# Designing an antibody Fv against a bacterial peptidase

The target is a bacterial peptidase, or possibly one domain of it, with this sequence: MIVKIKHAGLRRFWETEQTKGLNPVWIEKFRRILFALDLAANPTDMDFPGFRLHALKRELAGFYAVDVSGNWRIIFRFEEGNTTDIDLIDYH

The binder is an antibody Fv that starts as: VH: QVQLQQSGSEMARPGASVKLPCKASGDTSKRLSIHWVKQRHGHGPEWIGNIIAYADFRNYAEKFKNKVTLTVDRSSRTVYMHLSRLTSEDSAVYYCTRMENKEMKDYWGQGTSLTVSS VL: DILMTQTPLSLPVSLGDQASISCRSSQNLLDSQGNNYLEWYLQRPGQSPKLLIYKASNRVSGVPDRFSGSGSGTDFTLKISRVEAEDLGIYYCFQYNQLPYTFGGGTKLEIK

This is the structural model for those sequences.
């Protein structure tokens, strides 16, 4: 279950379906990722084709990422079987 | 330029607790993330754990889980490592480091030398 | 936990020699994206560790090209083509593939 979304635009989209402030090309990708995050209980539950799930290292140790487009990723972590601290970042 | 400021030397008696600061200055990142490393004299370094202040999120190596607590004061950009129930095995140099992914630059404090003796 | 084993423990050299340091991990450090999460550090006497090599083979900016890292999976090597006095100290390998992160025991590069 999604517990916390730190990115304001993604939070608004998840809660209200409003897309203001989000890249319209990515909306369907965001919907698929957020739906998967709501159902995921552990990292392997996010291992879908095209997501390119991976663990983040060093300054983001303990977080996971899935690809949105280019260098853009949705990052998240697991806490007590839930997904939290969900954010959209430009990551190299 | 990022700088990590640590205290130079700390002394404590067995059974006491100590709080070691690591102040990040010149850091513009909102995701202040600090790793801690223990190095006993004549030994290799050991990774203790990390704190990601932005998420109030901490990881500890199992060996340190009941010895160490990491806290942060976001306003002063200072991370603290709390060590409890000190023994002579806790005598070591303790480094804080920012292991930055961008350009793969590490920033290391100069270390705090902790001596635990009666 | 991933155990990191370095050999040799001590490596006596003359200045200008080639040096070679081995590191072996108890688990595969290669991720699904083809990255080897292995770093090499140098710790000079009285100093904090300094990162030399990341992802097994990439030199950090400012590290001389006489340093080279190689290997994949569980077997890694650091080579120094011509040892200089500033290269003396203890070398550590470090895995950051999974938590907890772990260091090797070290290889002391010292003068014969």
């Amino acid at each position: 279950m999604i517990v916390k979304i730190k990115h304001a635009g993604l939070r608004r989209f998840w809660e209200t379906e409003q897309t203001k402030g989000l890249n319209p090309v990515w909306i369907e990708k965001f919907r698929r990722i957020l739906f998967a995050l709501d159902l995921a209980a552990n990292p392997t539950d996010m291992d879908f084709p095209g997501f390119r799930l991976h663990a983040l290292k060093r300054e983001l140790a303990g977080f996971y990422a899935v690809d949105v487009s280019g260098n853009w990723r949705i990052i998240f972590r697991f806490e007590e079987g839930n997904t939290t601290d969900i954010d959209l970042i430009d990551y190299h | 330029q990022v700088q990590l400021q640590q205290s130079g030397s700390e002394m404590a008696r067995p059974g006491a607790s100590v709080k070691l600061p690591c102040k990040a200055s010149g850091d513009t990142s909102k995701r202040l993330s600090i790793h801690w490393v223990k190095q006993r004299h004549g030994h290799g370094p050991e990774w203790i754990g990390n704190i990601i202040a932005y998420a109030d999120f901490r990881n500890y190596a199992e060996k340190f889980k009941n010895k160490v607590t990491l806290t942060v004061d976001r306003s002063s950009r200072t991370v603290y490592m709390h060590l409890s129930r000190l023994t002579s095995e806790d005598s070591a140099v303790y480094y804080c480091t920012r292991m930055e992914n961008k350009e793969m630059k590490d920033y290391w404090g100069q270390g705090t030398s902790l001596t635990v003796s009666s | 936990d991933i155990l990191m084993t370095q050999t040799p423990l001590s490596l006596p050299v003359s200045l200008g020699d080639q040096a070679s340091i081995s590191c072996r991990s108890s688990q595969n450090l290669l991720d699904s994206q083809g990255n080897n999460y292995l770093e090499w550090y140098l710790q000079r006497p009285g100093q904090s560790p300094k990162l030399l090599i990341y992802k097994a083979s990439n030199r950090v900016s400012g590290v001389p090209d006489r340093f080279s890292g190689s290997g994949s999976g569980t077997d890694f090597t650091l080579k120094i083509s011509r040892v200089e006095a500033e290269d003396l100290g203890i070398y550590y390998c470090f895995q950051y593939n999974q938590l907890p992160y772990t260091f090797g025991g070290g290889t002391k590069l010292e003068i014969k």

The site centers on a target loop running from L56 to F63, where the charged K57, R58 and E59 precede the nonpolar L60, A61 and F63. Nearby lie target K6, D85 and Y91, and strands bearing I75, R77, D87 and I89. Binder residues are marked VH or VL, and numbering is sequential along each chain.

All the complexes here are computer models, so the contacts and binding outcomes are predictions rather than measurements. Each variant is made from, and compared with, the best design so far, called the parent.

## CDR-H1, CDR-L1 and CDR-H2

What happens when VH S33R puts an arginine into CDR-H1?

The change is predicted to weaken binding greatly, and the parent is kept. The serine lies against target E59 and hydrogen bonds to its backbone. With arginine, the complex cannot be modeled reliably, so its contacts are unknown. A likely explanation is that such a long side chain lacks room this close to the target's main chain.

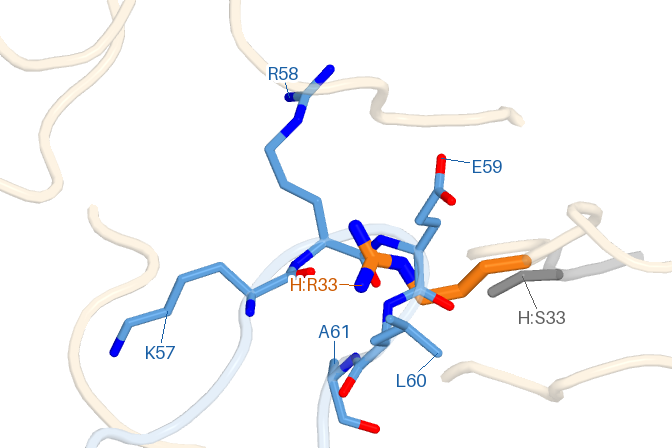
VH S33R is laid onto the parent's pose near target R58, E59 and L60, with the old side chain gray, the new one orange and target residues blue. Dashes in these pictures mark polar contacts in a single prediction; the text follows the consensus of the predictions, so the two can differ.

How does VL S32F, a phenylalanine in CDR-L1, fare?

It is predicted to be harmless but no improvement, so the serine stays. Neither side chain keeps a consistent contact with the target. An aromatic ring offers plenty of hydrophobic surface, but here it apparently finds nothing to bury that surface against.

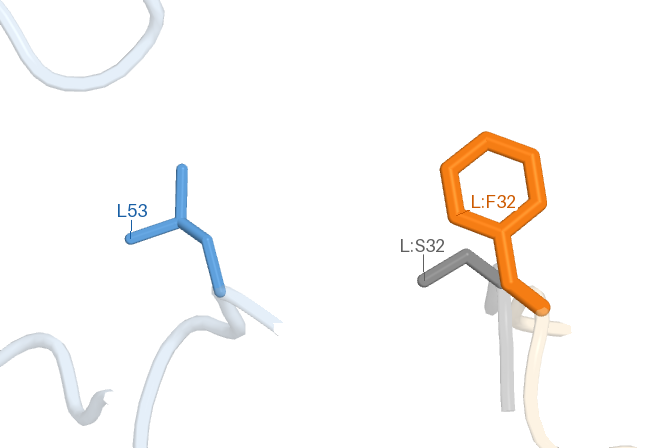
VL S32F is shown with target L53.

What does VH F57I do in CDR-H2?

It is predicted to be very harmful and is dropped. The phenylalanine rests against target G62, F63 and R77, whereas the variant yields no trustworthy arrangement of the complex. Isoleucine is also hydrophobic, but it branches next to the backbone, and that shape may fit poorly where a flat ring lies.

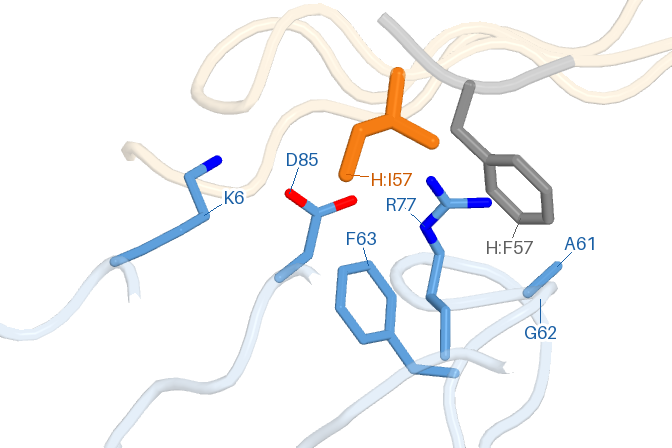
VH F57I appears with target residues including G62, F63 and R77.

## Around target R58 and E59

What follows when VH D106N removes a negative charge from CDR-H3?

Predicted binding stays about the same, and the change is not kept. The aspartate forms a salt bridge with target R58. Asparagine hydrogen bonds to that arginine instead, and the backbone of VH K105 gains a hydrogen bond to it as well. These bonds may make up for the lost charge, especially as VL E39 still pairs with target R58.

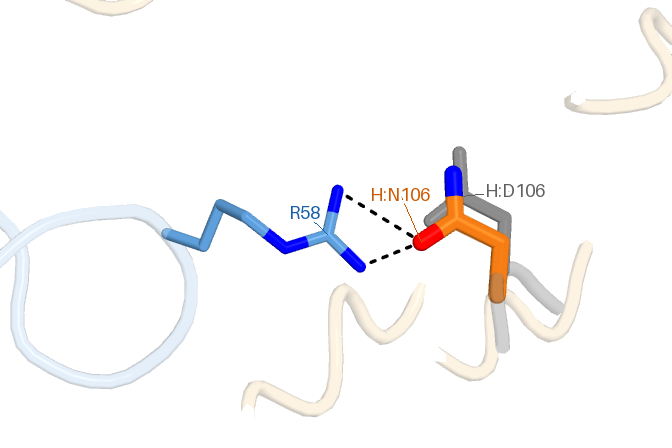
VH D106N is drawn beside target R58.

How does the design respond to VH S33N in CDR-H1?

This variant is predicted to impair binding, so the serine remains. Asparagine still touches target E59 but loses the hydrogen bond to its backbone. Being polar is evidently not enough: the longer amide probably cannot place its bonding group where the short hydroxyl sits.

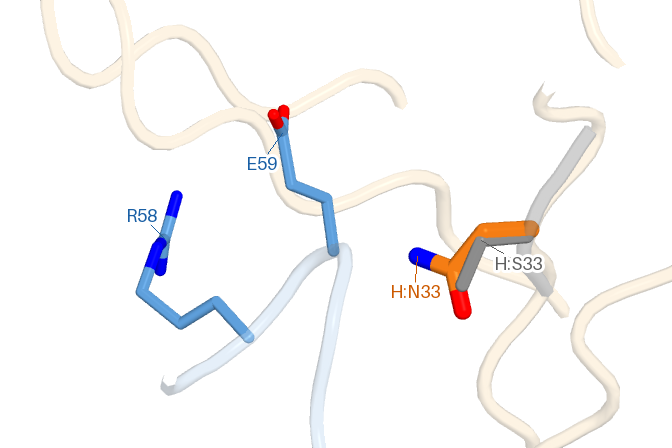
VH S33N is shown with target R58 and E59.

## CDR-H2 and CDR-H3

What comes of enlarging a CDR-H2 side chain with VH A55L?

The predicted effect is neutral, and the parent stands. Leucine contacts target F63, as alanine does, and its backbone hydrogen bonds to target K6, while VH Y54 loses its hold on that lysine. The hydrogen bond to the target A61 backbone passes from VH N59 to VH N50. Contacts seem to be traded with little net gain.

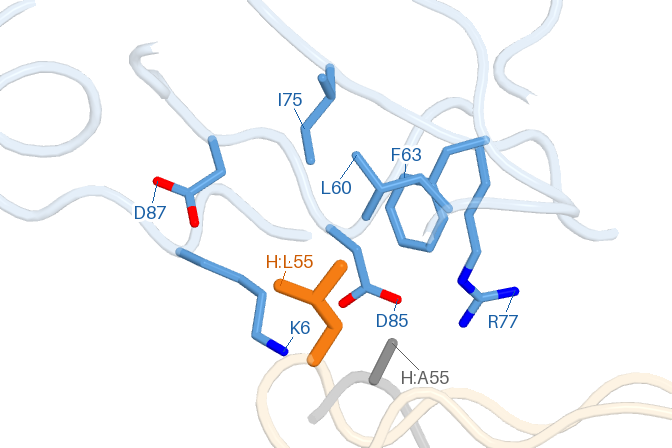
VH A55L appears among target K6, F63, I75, D85 and D87.

What is the effect of VH E100R, a charge reversal in CDR-H3?

It is predicted to impair binding severely and is discarded. The glutamate hydrogen bonds to target R58 through its backbone, and the variant's model is too uncertain to show what replaces this. Arginine could in principle make the same backbone bond, so the trouble may be repulsion from target R58 or a reshaped CDR-H3.

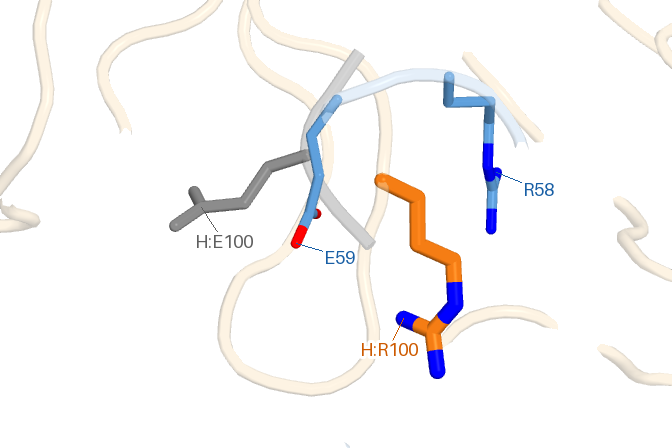
VH E100R is drawn with target R58 and E59.

What does VH R98V do at the base of CDR-H3?

The change is predicted to improve binding, and this variant becomes the parent. Neither arginine nor valine has a lasting contact with the target, so the contacts do not explain the gain. Valine might support the loop's shape, or losing a positive charge might ease the approach to target K57 and R58.

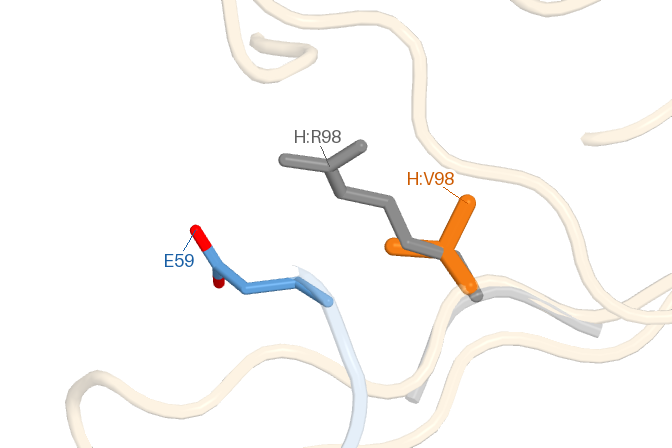
VH R98V is shown with target E59.

How does VH K102V, further along CDR-H3, turn out?

It is predicted to leave binding much as it is, and is not adopted. The lysine only grazes target E59, and valine makes no persistent contact. Next door, the VH N101 backbone loses its hydrogen bond to target E59, apparently at little cost.

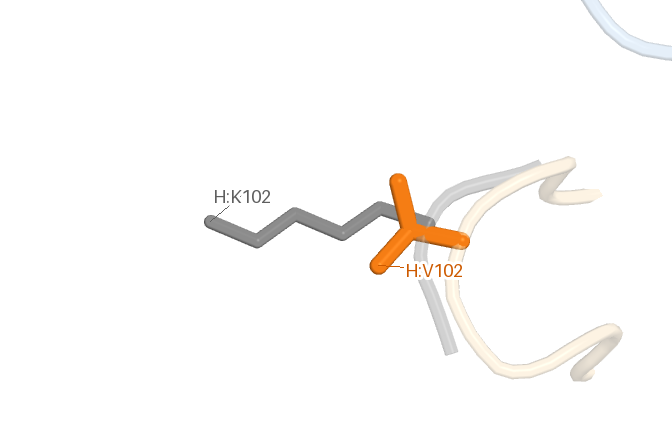
VH K102V is shown with no target residue near enough to draw.

And what about threonine at that position, VH K102T?

This too is predicted to be harmless without helping, so the lysine stays. The faint contact with target E59 disappears, and VH N101 stops packing against that glutamate. With both a hydrophobic and a polar replacement tolerated, this side chain probably contributes little to the interface.

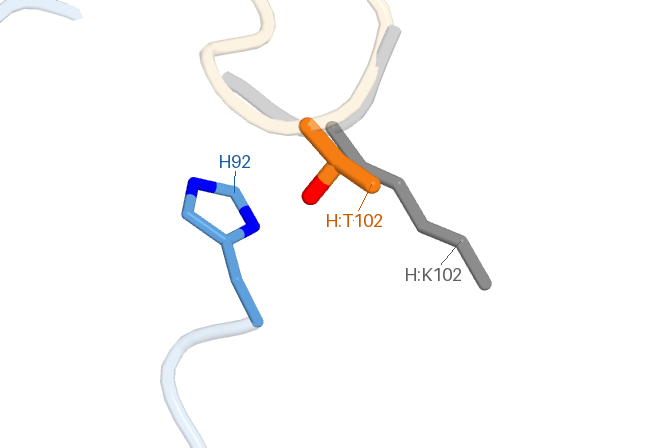
VH K102T appears with target H92.

## CDR-H1 and CDR-H2, between the target's loop and strands

What happens when VH S33Y brings a ring into CDR-H1?

Binding is predicted to weaken sharply, and the parent is retained. Serine's packing and hydrogen bond at target E59 give way to a complex that cannot be placed with confidence. Arginine, asparagine and tyrosine all do worse here, the bulkier ones by far, which suggests a tight space suited to a small hydroxyl.

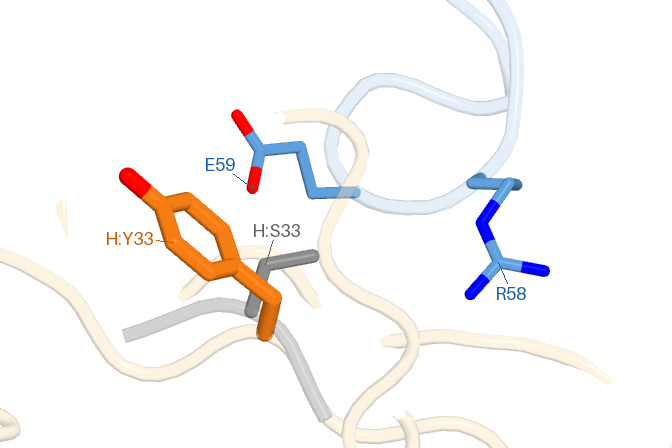
VH S33Y is drawn with target R58 and E59.

What happens when VH A55Y brings a ring into CDR-H2?

Binding is predicted to strengthen, and the change is carried forward. In the parent, alanine touches only target F63 and D85. Tyrosine keeps these, extends to target K6, I75 and D87, and hydrogen bonds to D87. A broad ring with a polar tip seems well matched to this mix of hydrophobic and charged residues.

The surroundings also shift. VH R31 moves its salt bridge from target E59 to D87, VH S33 loses its bond to the target E59 backbone, and VH N50 replaces VH N59 in bonding to target A61.

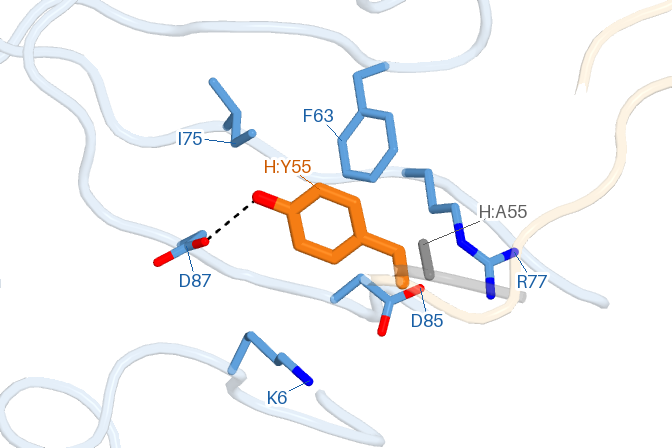
VH A55Y is shown among target K6, F63, I75, D85 and D87.

How does VH F57S, a much smaller residue in CDR-H2, fare?

It is predicted to make little difference, and the phenylalanine is kept. Serine still touches target R77 but gives up G62 and F63, while the bond to target A61 returns from VH N50 to VH N59. The ring thus looks dispensable in this parent. Isoleucine's poor result may reflect its branched shape, or VH Y55 may now compensate by covering target F63. Because the parents differ, these explanations cannot be separated.

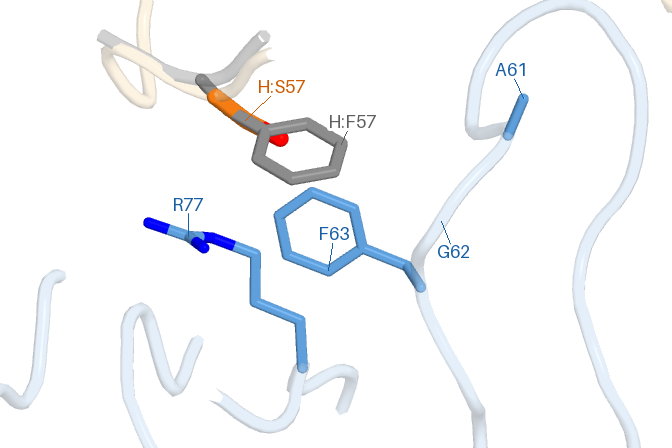
VH F57S appears with target A61, G62, F63 and R77.

What does swapping aromatic for aliphatic with VH Y55L do?

This CDR-H2 change is predicted to be very harmful, so the tyrosine stays. Leucine holds on to target F63 alone, losing the wider packing and the hydrogen bond to target D87. The VH R31 salt bridge to that aspartate and the VH Y54 contacts with target K6 also go. VH S33 regains its bond to target E59 and VH N101 meets target R58, but these seem too little to compensate.

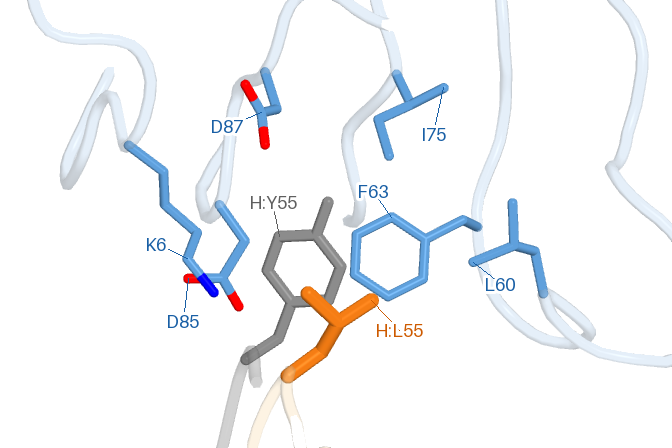
VH Y55L is drawn among target K6, F63, I75, D85 and D87.

What comes of trading a charge for a ring with VH R31F in CDR-H1?

The trade is predicted to be helpful, giving a new parent. Arginine forms a salt bridge with target D87 and leans on I89, whereas phenylalanine settles against target L60. VH S33 recovers its bond to the target E59 backbone, and VH N101 gains packing with target Y91 while losing its backbone bond to E59. Covering a hydrophobic leucine may be worth more than the salt bridge, particularly with VH Y55 already bonded to target D87.

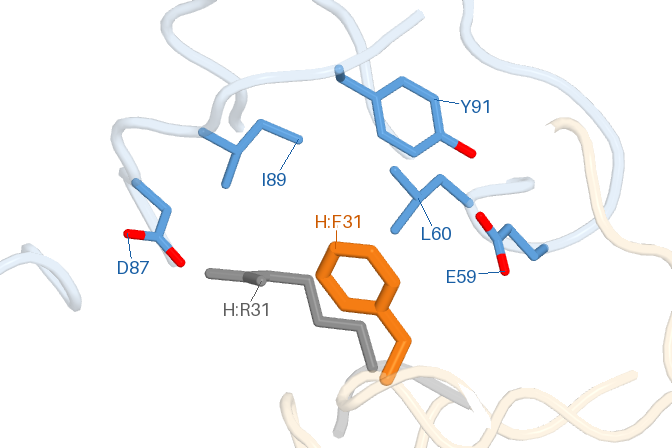
VH R31F is shown with target E59, L60, D87, I89 and Y91.

## Beside target K57 and F63

What is the effect of removing a hydroxyl from CDR-L1 with VL Y37F?

The removal is predicted to be harmless, but it brings no gain and is not kept. Both rings lie against target K57, which suggests that this contact relies on the ring and has little need of the hydroxyl.

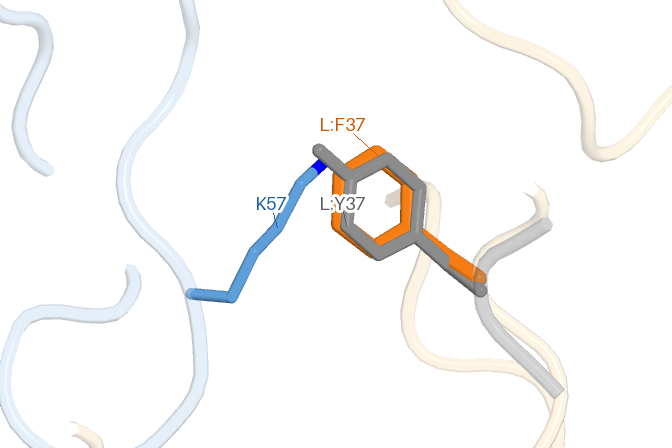
VL Y37F appears beside target K57.

How does this parent respond to VH Y55A, which restores the original CDR-H2 residue?

The reversal is predicted to weaken binding, and the tyrosine remains. Alanine touches target F63 but loses K6, I75, D85 and D87. Neighbors take up target D87, VH K30 through a salt bridge and VH Y54 through a hydrogen bond and packing. They apparently cannot replace the broad coverage of the tyrosine.

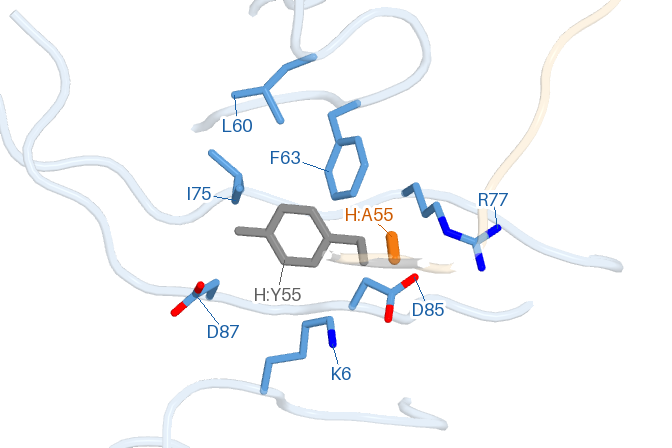
VH Y55A is drawn among target K6, F63, I75, D85 and D87.

## The whole interface

The best design carries VH R31F, A55Y and R98V, and is predicted to bind far better than the start, with a confidently modeled interface. Its sequence is: VH: QVQLQQSGSEMARPGASVKLPCKASGDTSKFLSIHWVKQRHGHGPEWIGNIIAYYDFRNYAEKFKNKVTLTVDRSSRTVYMHLSRLTSEDSAVYYCTVMENKEMKDYWGQGTSLTVSS VL: DILMTQTPLSLPVSLGDQASISCRSSQNLLDSQGNNYLEWYLQRPGQSPKLLIYKASNRVSGVPDRFSGSGSGTDFTLKISRVEAEDLGIYYCFQYNQLPYTFGGGTKLEIK

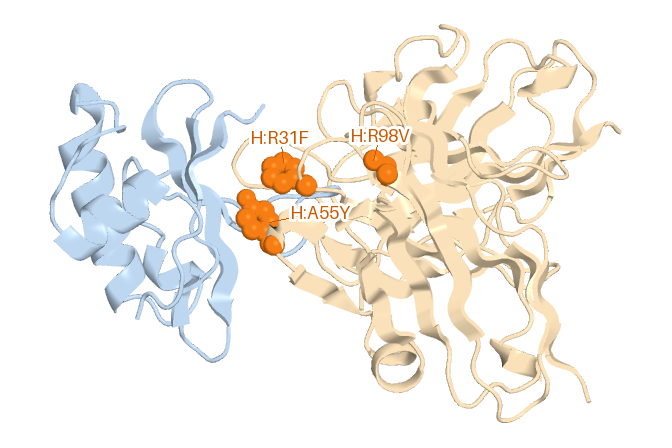
The final complex shows the target in pale blue and the binder in pale orange, with the side chains changed from the start as orange spheres.

What does this target want from a binder?

The predictions favor a close polar fit around the target's K57 to E59 stretch. VH D106 and VL E39 pair with target R58, although asparagine serves about as well at VH 106. VH S33, H35, M99 and N101 and VL Y101 hydrogen bond to the target's backbone, while the rings of VL Y37 and Y96 meet target K57.

Beside that stretch, the predictions favor aromatic side chains: phenylalanine at VH 31 against target L60, and tyrosine at VH 55 spanning target F63, I75 and D87. They also prefer valine to arginine at VH 98, for reasons the contacts leave open. The replacements tried at VL 32 and VH 102 offer no predicted gain.

The models argue against replacing VH S33 with larger residues, putting arginine at VH 100, or reducing VH Y55 to leucine or alanine. Isoleucine at VH 57 is also disfavored in the starting design, although a later parent tolerates serine there.